# Interface substitutions in a minibinder against a DUF4139 protein

## The starting design

The starting design was a 64-residue minibinder that laid two helices across strands and loops of a DUF4139 domain-containing protein from Eubacteriales. None of the binders was made or assayed, and all structures and binding effects were computed.

Starting binder: SYSDEEIEDMIEELRAEKYSVMKQIRAARKDPDLSEKEKEAIVAALIEEARGIFDRIFRLQKQL

Target, possibly one domain of the full protein: MDYCELCFDRPQPLECRGLGKVRLDAVEGGRRLLGELEIRGPVRLHFVEVEAHRRTWFSGDRALYAVTVYNRSSLPMDRVVVSGGTSAFLEGSVRINGLSQPMEEPGVGVEIPGLDAGCEAVITWQEGLRAEEPLREEPVEVRYEYQFGGEQMDGKTQV

The predicted pose of the binder on its target:
């Protein structure tokens, strides 16, 4: 394969071996800027893919939530923040990979201070069950941060 | 324009501020002088404050 095609508007892993060309086509200030970059030699492409899973159990008067965050990227994440939960959150119930984090609040955001490429982390917490059915599950937001090319980058996903 | 060291110091201060807000949330939940409605309103406001601090930290980290 003599070239690869790069899509600037979506993160996608691409493989390029040997010579290739990248076309630049942008509009700035009423001008159309056209350019061409020739790539010689192997190109290392990185991709970013963070996936999350949510699972709920019920036990007596409590709901137990587990959020698993998978870093399927080729890059480590410097930080991951999991935000969720409701006013029914039971204080002191947060665990990261089974380790108690008594001051953490899912409503504020539970911080994981790093997640290597190909690794996962599991965040759990509990909520009390009320007489009224808890039919409204709030979305869980996962924010992730990484570095590329000397710049701090970020993304998010919901489950 | 701030140096990387100044930005890191600012982030450390914001992390301490966030921790203080988290302690206020716990105190509000235990306050015997507050009604349940008052606790819910105060805790919700403090949660929004702590989330705001997180957002400020994030914006500073992008400058490093």

On binder helix 1, Y19 and M22 rested against the target loop around M103, while R26 and R29 formed salt bridges with loop glutamates. On helix 2, I47, A50, R51 and F54 gathered around target V108. The target's strands were met by binder R15, F54, D55, F58, Q61 and K62.

Each mutant was built from, and compared with, the best design so far. Substitutions always refer to the binder, and target residues are identified as such.

## The central loop and adjoining strands

The first mutant was M22Y/I47S/Q61Y. M22 had lain against target M103, E104, E105 and V108, I47 had covered target G107 and V108, and Q61 had hydrogen-bonded to target R79. Predicted binding was diminished, and the starting design was kept. The mutant could not be placed reliably on the target. Serine may have left the loop less well covered, or a tyrosine may have crowded its site, but these effects were not separable.

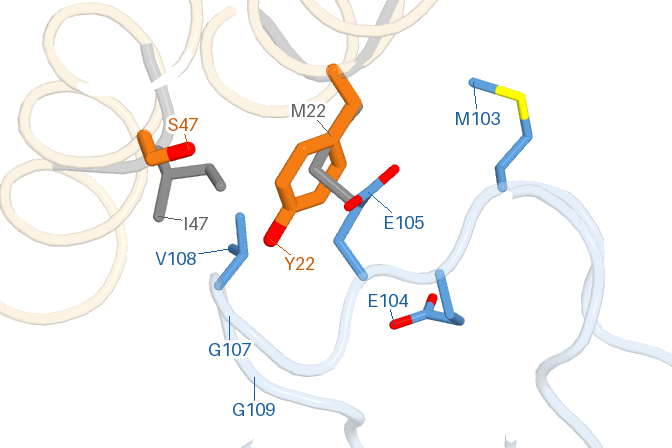
M22Y/I47S overlaid on the earlier design's pose near target M103, E105, G107 and V108, with old side chains in gray, new ones in orange and target residues in blue. In every panel, a dashed line is a polar contact in that particular model; the discussion ignores those that don't recur across predictions.

R26Q/F54L altered both helices. R26 had touched target E91 and M103, forming a salt bridge with the former and a hydrogen bond to the backbone of target P102. F54 had spanned target V81, V108, G109 and E111. With these substitutions installed, the design was predicted to be a superior binder, and both were carried forward. Q26 kept the packing and hydrogen bond without the salt bridge, and L54 touched only target E111. Elsewhere, binder K18 gained a salt bridge to target E111 and binder R51 reached target G107. The smaller leucine may have let its neighbours settle closer, although neither substitution was examined alone.

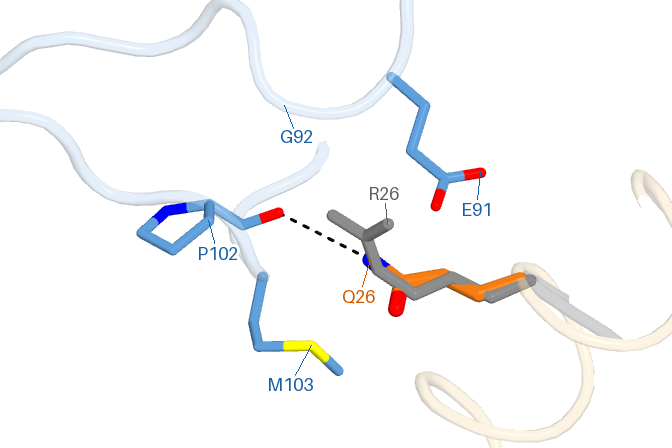
R26Q beside target E91, G92, P102 and M103.

R15Y/F58W replaced an arginine that paired with target E111 close to the like charge of target R79, and a phenylalanine that rested on target E145. Judged against the best design so far, the mutant's modelled hold was looser, and it was set aside. No dependable arrangement of the complex emerged, so contacts could not explain the result. Two large aromatic groups may have been difficult to accommodate together over the strands.

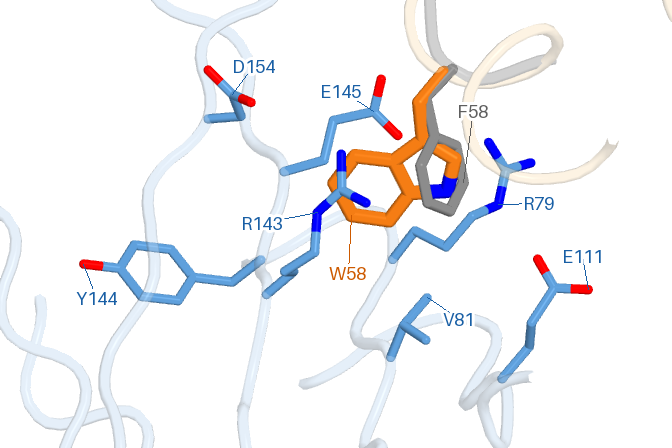
F58W among target R79, V81, R143, E145 and D154.

I47K/A50M changed two helix 2 residues that lay on target V108, with I47 also touching target G107. Computed binding was greatly diminished, and neither substitution was retained. The binder's position became uncertain. A plausible reading was that a charged lysine and a methionine much longer than alanine suited this close, largely nonpolar contact poorly.

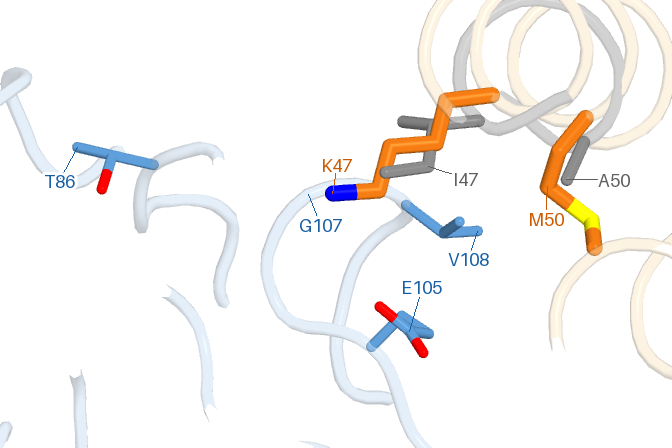
I47K/A50M superimposed on the earlier design's pose, with target T86, E105, G107 and V108.

In Q26R/A41K/F58W, position 26 reverted to arginine. Q26 had contacted target E91, M103 and the P102 backbone, A41 had no consistent partner, and F58 had rested on target E145. The mutant was predicted to be a far superior binder and became the best design so far. R26 recovered its salt bridge with target E91, W58 spread over target R79, V81, R143, Y144, E145 and D154, and K41 made no lasting contact. Binder R51 exchanged its packing on the loop for a hydrogen bond to the backbone of target G107. The restored charge pair and broader strand coverage were both likely contributors, in unknown proportions.

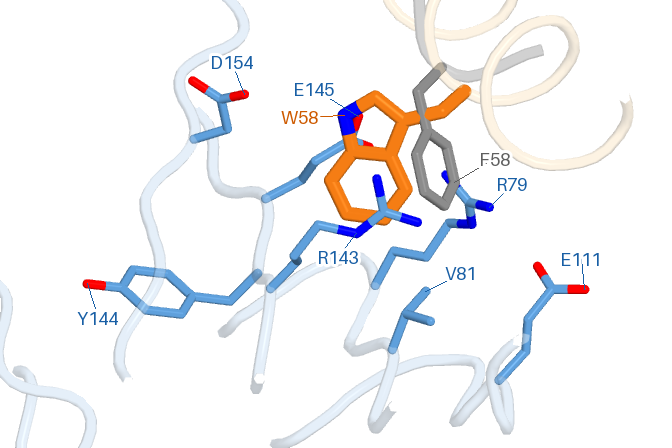
F58W with target R79, V81, R143, Y144, E145 and D154.

R15Y/W58I exchanged that broadly packed tryptophan, along with the arginine that still lay near target R79 and paired with target E111. The predicted hold was firmer than that of the best design so far, and both substitutions were adopted. Y15 hydrogen-bonded to target R79 and E111 and packed against the latter, whereas I58 touched only target E145. Tyrosine probably relieved repulsion between the arginines while engaging both target charges. Because R15Y had fared worse when paired with W58, its value appeared to depend on the side chain at position 58.

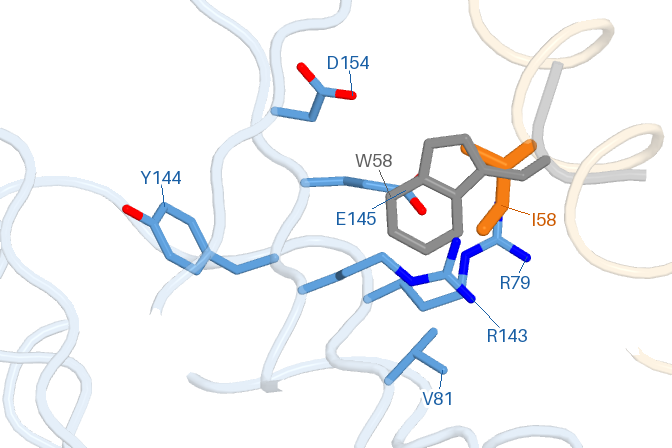
W58I facing target R79, V81, R143, E145 and D154.

## The loop glutamates and interface edges

M22E/K30R/R51M was examined next. M22 had been seated against target M103, E104, E105 and V108, K30 had grazed target E91, and R51 had bonded to the backbone of target G107. Predicted binding was sharply diminished, and the mutant was dropped. Although its placement was unresolved, glutamate at position 22 would probably have been repelled by the acidic loop, and a methionine side chain could not have supplied the hydrogen bond made by R51.

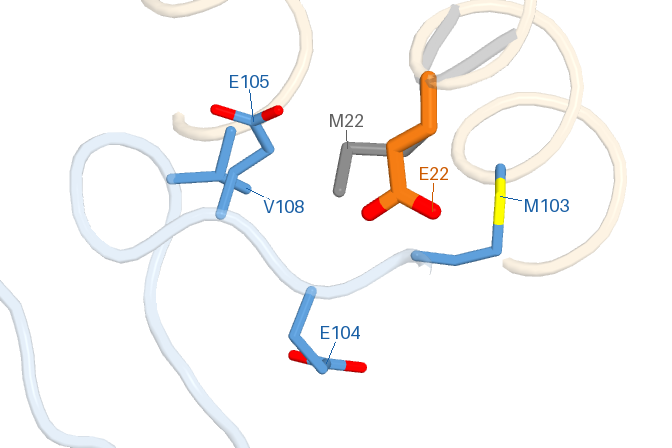
M22E laid onto the earlier design's pose beside target M103, E104, E105 and V108.

R26Y/R29M replaced two arginines that formed salt bridges with target E91. R26 had also touched target M103, and R29 had also paired with target E105. With both substitutions installed, the design was expected to be a far inferior binder and was not kept. No well-defined complex was obtained. Loss of positive charge opposite the loop glutamates was the simplest interpretation.

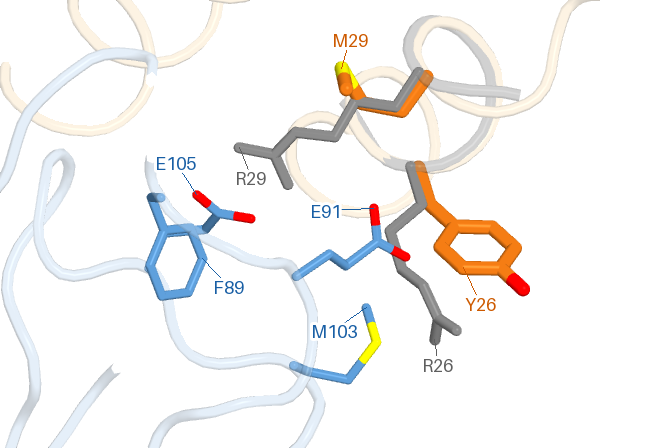
R26Y/R29M overlaid on the earlier design's pose, with target F89, E91, M103 and E105.

R51K/Q61I changed the residues that hydrogen-bonded to the backbone of target G107 and to target R79, respectively. Against the best design so far, the computed hold was much looser, and the pair was discarded. K51 only brushed target G107 and V108, and I61 scarcely reached target R79. The missing hydrogen bonds probably mattered, since lysine kept arginine's charge without its reach or geometry, and isoleucine had no polar side-chain group.

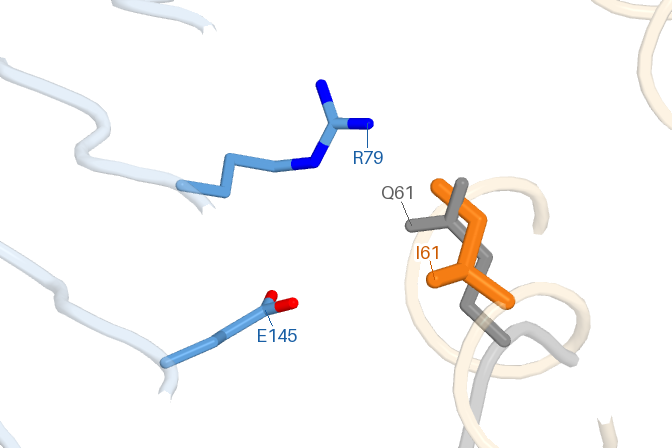
Q61I near target R79 and E145.

R29M/E40Q involved the arginine paired with target E91 and E105, and a glutamate that packed against and hydrogen-bonded to target S87 while forming a salt bridge with target R130. Modelled binding was greatly diminished, and the best design so far stood. The new contacts could not be assigned with confidence, but each substitution neutralized a salt-bridge partner, which suggested that charge pairing helped to position the binder on these loops.

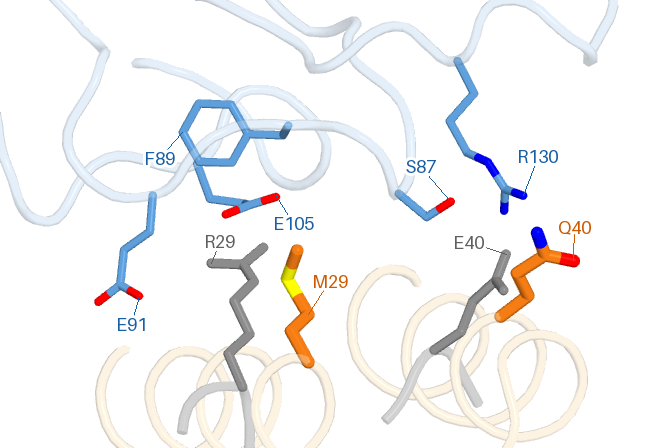
R29M/E40Q with target S87, F89, E91, E105 and R130.

R29L/Q61L put leucine in place of the same arginine and of the glutamine bonded to target R79. The mutant was predicted to be a far inferior binder and was set aside. It had no reliable bound orientation. Leucine generally suits helices, but it could reproduce neither the salt bridges to target E91 and E105 nor the hydrogen bond, a likely cost consistent with the earlier mutants at both positions.

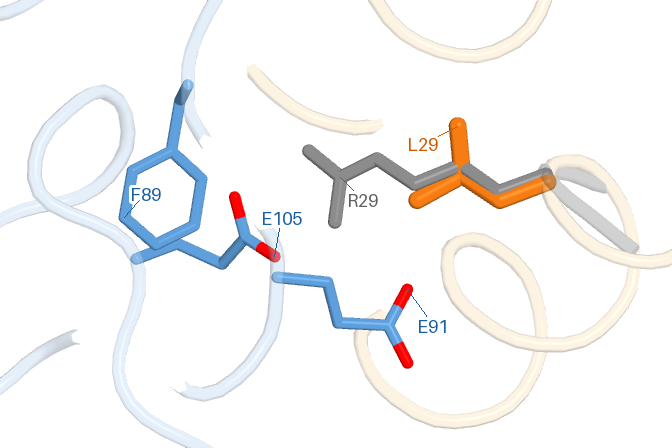
R29L superimposed on the earlier design's pose near target F89, E91 and E105.

## The strand face and neighbouring loop

In I47W/K62H, the original isoleucine had covered target G107 and V108, and the lysine had lain against target Q152 and D154, forming a salt bridge with the aspartate. The predicted hold was looser than that of the best design so far, which was retained. W47 kept the loop contacts, added target T86 and hydrogen-bonded to target E105, and binder R51 regained packing on target V108. H62 touched only target Q152. The lost salt bridge may have outweighed the added contacts, or tryptophan may itself have fitted less well.

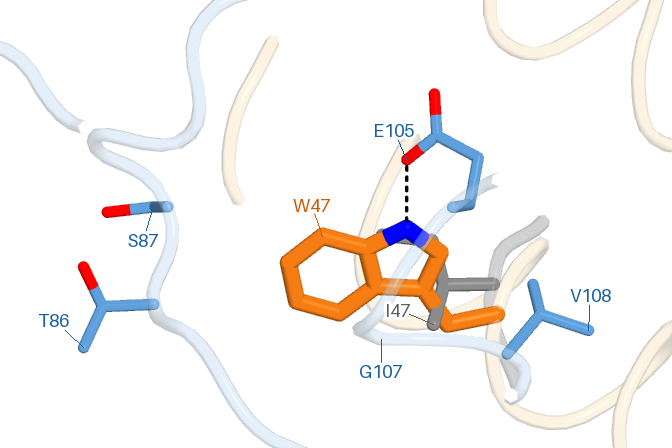
I47W among target T86, S87, E105, G107 and V108.

Y15W/I58Q replaced the tyrosine bonded to target R79 and E111 and the isoleucine resting on target E145. Computed binding was strongly diminished, and neither change was carried forward. Q58 hydrogen-bonded to target R143 and D154, but W15 made only glancing contact with target R79 and E111. Binder K18 and L54 lost their interactions with target E111, and binder Q61 lost its bond to target R79. The new hydrogen bonds apparently did not compensate for disruption of this network.

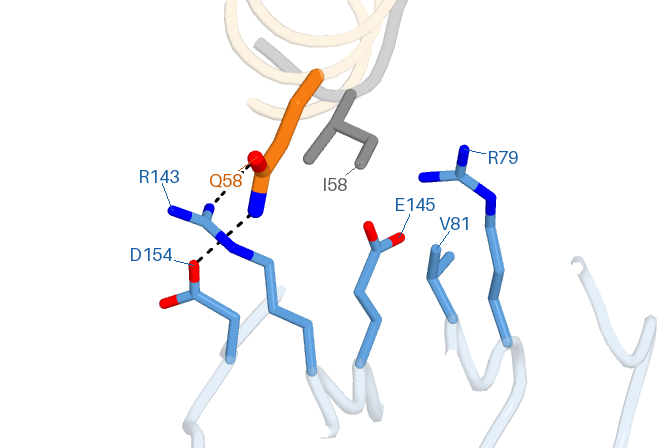
I58Q with target R79, V81, R143, E145 and D154.

K18Y/A50M altered the lysine paired with target E111 and the alanine lying on target V108. With this pair installed, the design was expected to be a much poorer binder and was dropped. Its position on the target was left in doubt. Tyrosine could not have preserved the salt bridge, and methionine may have crowded the loop, although A50M was never examined on its own.

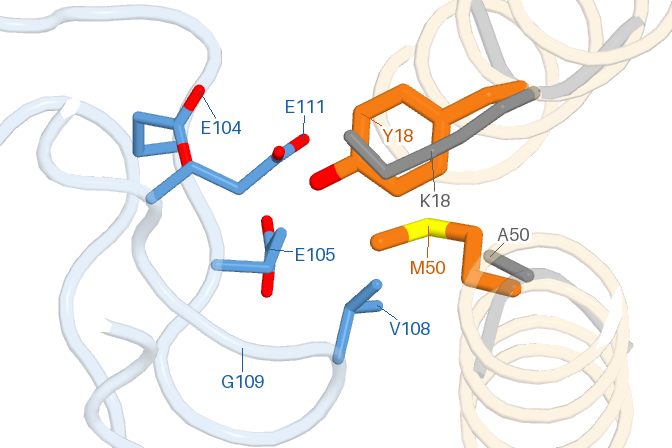
K18Y/A50M laid onto the earlier design's pose, with target E105, V108, G109 and E111.

In R26K/L54F/I58R, the outgoing R26 had contacted target E91 and M103, L54 had touched target E111, and I58 had touched target E145. Judged against the best design so far, the modelled hold was far looser, and the mutant was not adopted. K26 preserved the packing and salt bridge, and F54 reached target V81, G109 and E111, but R58 lay against the like charge of target R143. Binder K18 lost its salt bridge, and binder K62 its packing on target D154. Repulsion at position 58 was a likely cause. Phenylalanine may also have hindered the K18 bridge, which had first appeared in the mutant carrying F54L.

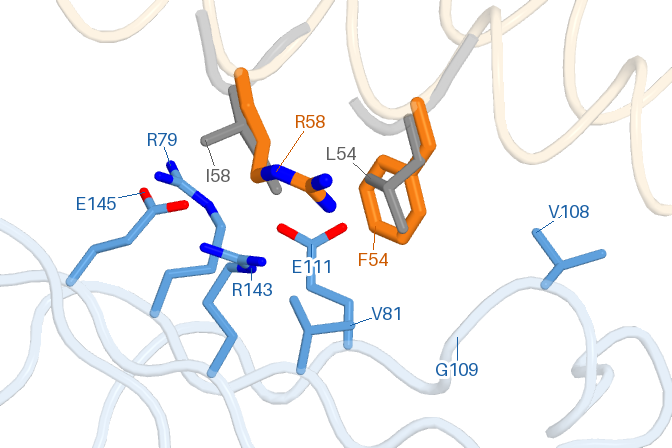
L54F/I58R opposite target V81, G109, E111, R143 and E145.

## The acidic loops and the strand around target E111

I25Y/I47Y introduced tyrosines where I25 had skimmed target E105 and I47 had covered target G107 and V108. Predicted binding was greatly diminished, and both isoleucines were kept. Y25 packed against target E105 and V108, while Y47 retained the loop contacts and hydrogen-bonded to target E105. Binder V43 and I58 gained contacts with target S87 and R79, respectively, but binder Y15 and K18 lost their interactions with target E111. Added bulk at the loop may have shifted the binder away from that strand residue.

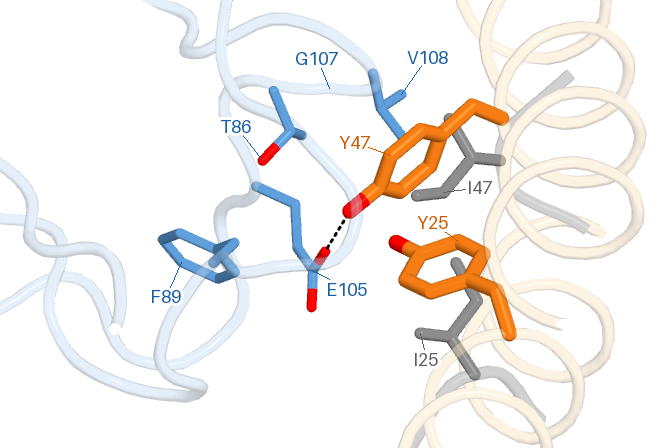
I25Y/I47Y around target T86, F89, E105, G107 and V108.

R26D/E40D placed aspartate at two charged sites. R26 had paired with target E91 and touched target M103, and E40 had engaged target S87 and R130. The mutant was predicted to be a far inferior binder and was discarded. D26 brought a negative charge close to target E91, and D40 hardly reached target R130. Neutral glutamine at position 26 had been tolerated alongside F54L, so charge reversal, the shorter reach at position 40, or both were probably responsible.

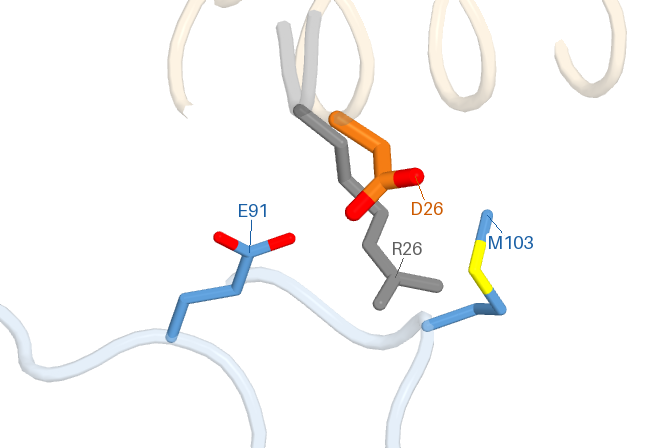
R26D beside target E91 and M103.

Y15H/I25N changed the tyrosine that linked target R79 and E111 and the isoleucine at the margin of target E105. The computed hold was much looser than that of the best design so far, and the pair was not retained. H15 kept a hydrogen bond to target E111 alone, and N25 remained marginal. Binder Y19 gained a hydrogen bond to target E104 and binder R51 packed against target V108, but binder R29 lost target E91 and binder I47 lost target G107. Histidine was perhaps too short to link both strand residues, and the distant changes suggested a shift in how the binder sat.

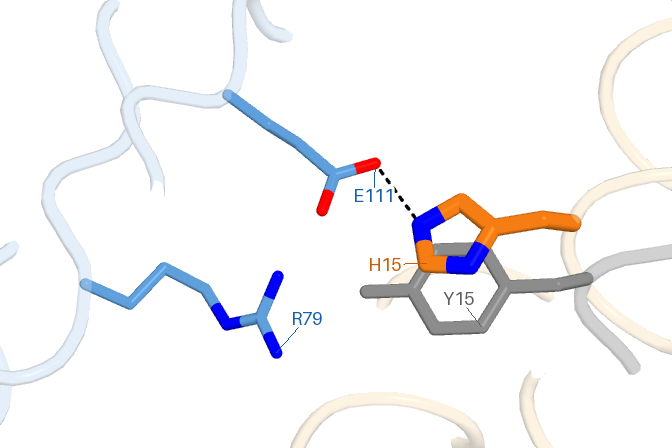
Y15H next to target R79 and E111.

## The whole interface

The best design overall arose from the R15Y/W58I mutant and differed from the start by R15Y/A41K/F54L/F58I. It was predicted to bind far better than the starting design, and its interface was modelled with confidence. A41K was carried along without any demonstrated role.

Final binder: SYSDEEIEDMIEELYAEKYSVMKQIRAARKDPDLSEKEKEKIVAALIEEARGILDRIIRLQKQL

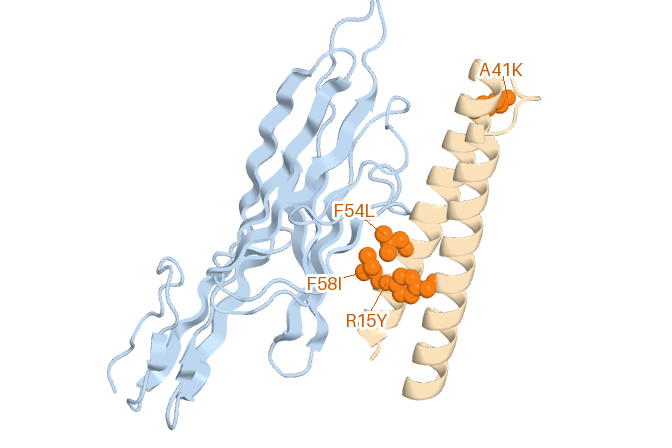
The final complex, with the target in pale blue, the binder in pale orange and side chains that differ from the start as orange spheres.

Because substitutions were always combined, preferences at single positions remained inferences. At the target's central loop, the predictions favored nonpolar packing of modest bulk from binder M22, I47 and A50 around target V108, with binder R51 bonding to the backbone. Around it they favored complementary charges with sufficient reach: arginines at 26 and 29 for the loop glutamates, and glutamate at 40 for target R130. On the strands they favored binder Y15 linking target R79 and E111, supported by binder K18 and Q61, with medium aliphatic side chains at 54 and 58 and lysine at 62 for target D154. Binder D55 paired with target R143 but was never varied.

The predictions disfavored acidic residues at 22 or 26, arginine or glutamine at 58, tryptophan at 58 together with Y15, hydrophobic replacements at 29 or 61, and larger side chains against the central loop. Additional local contacts did not improve predicted binding when they came at the expense of the network around target E111.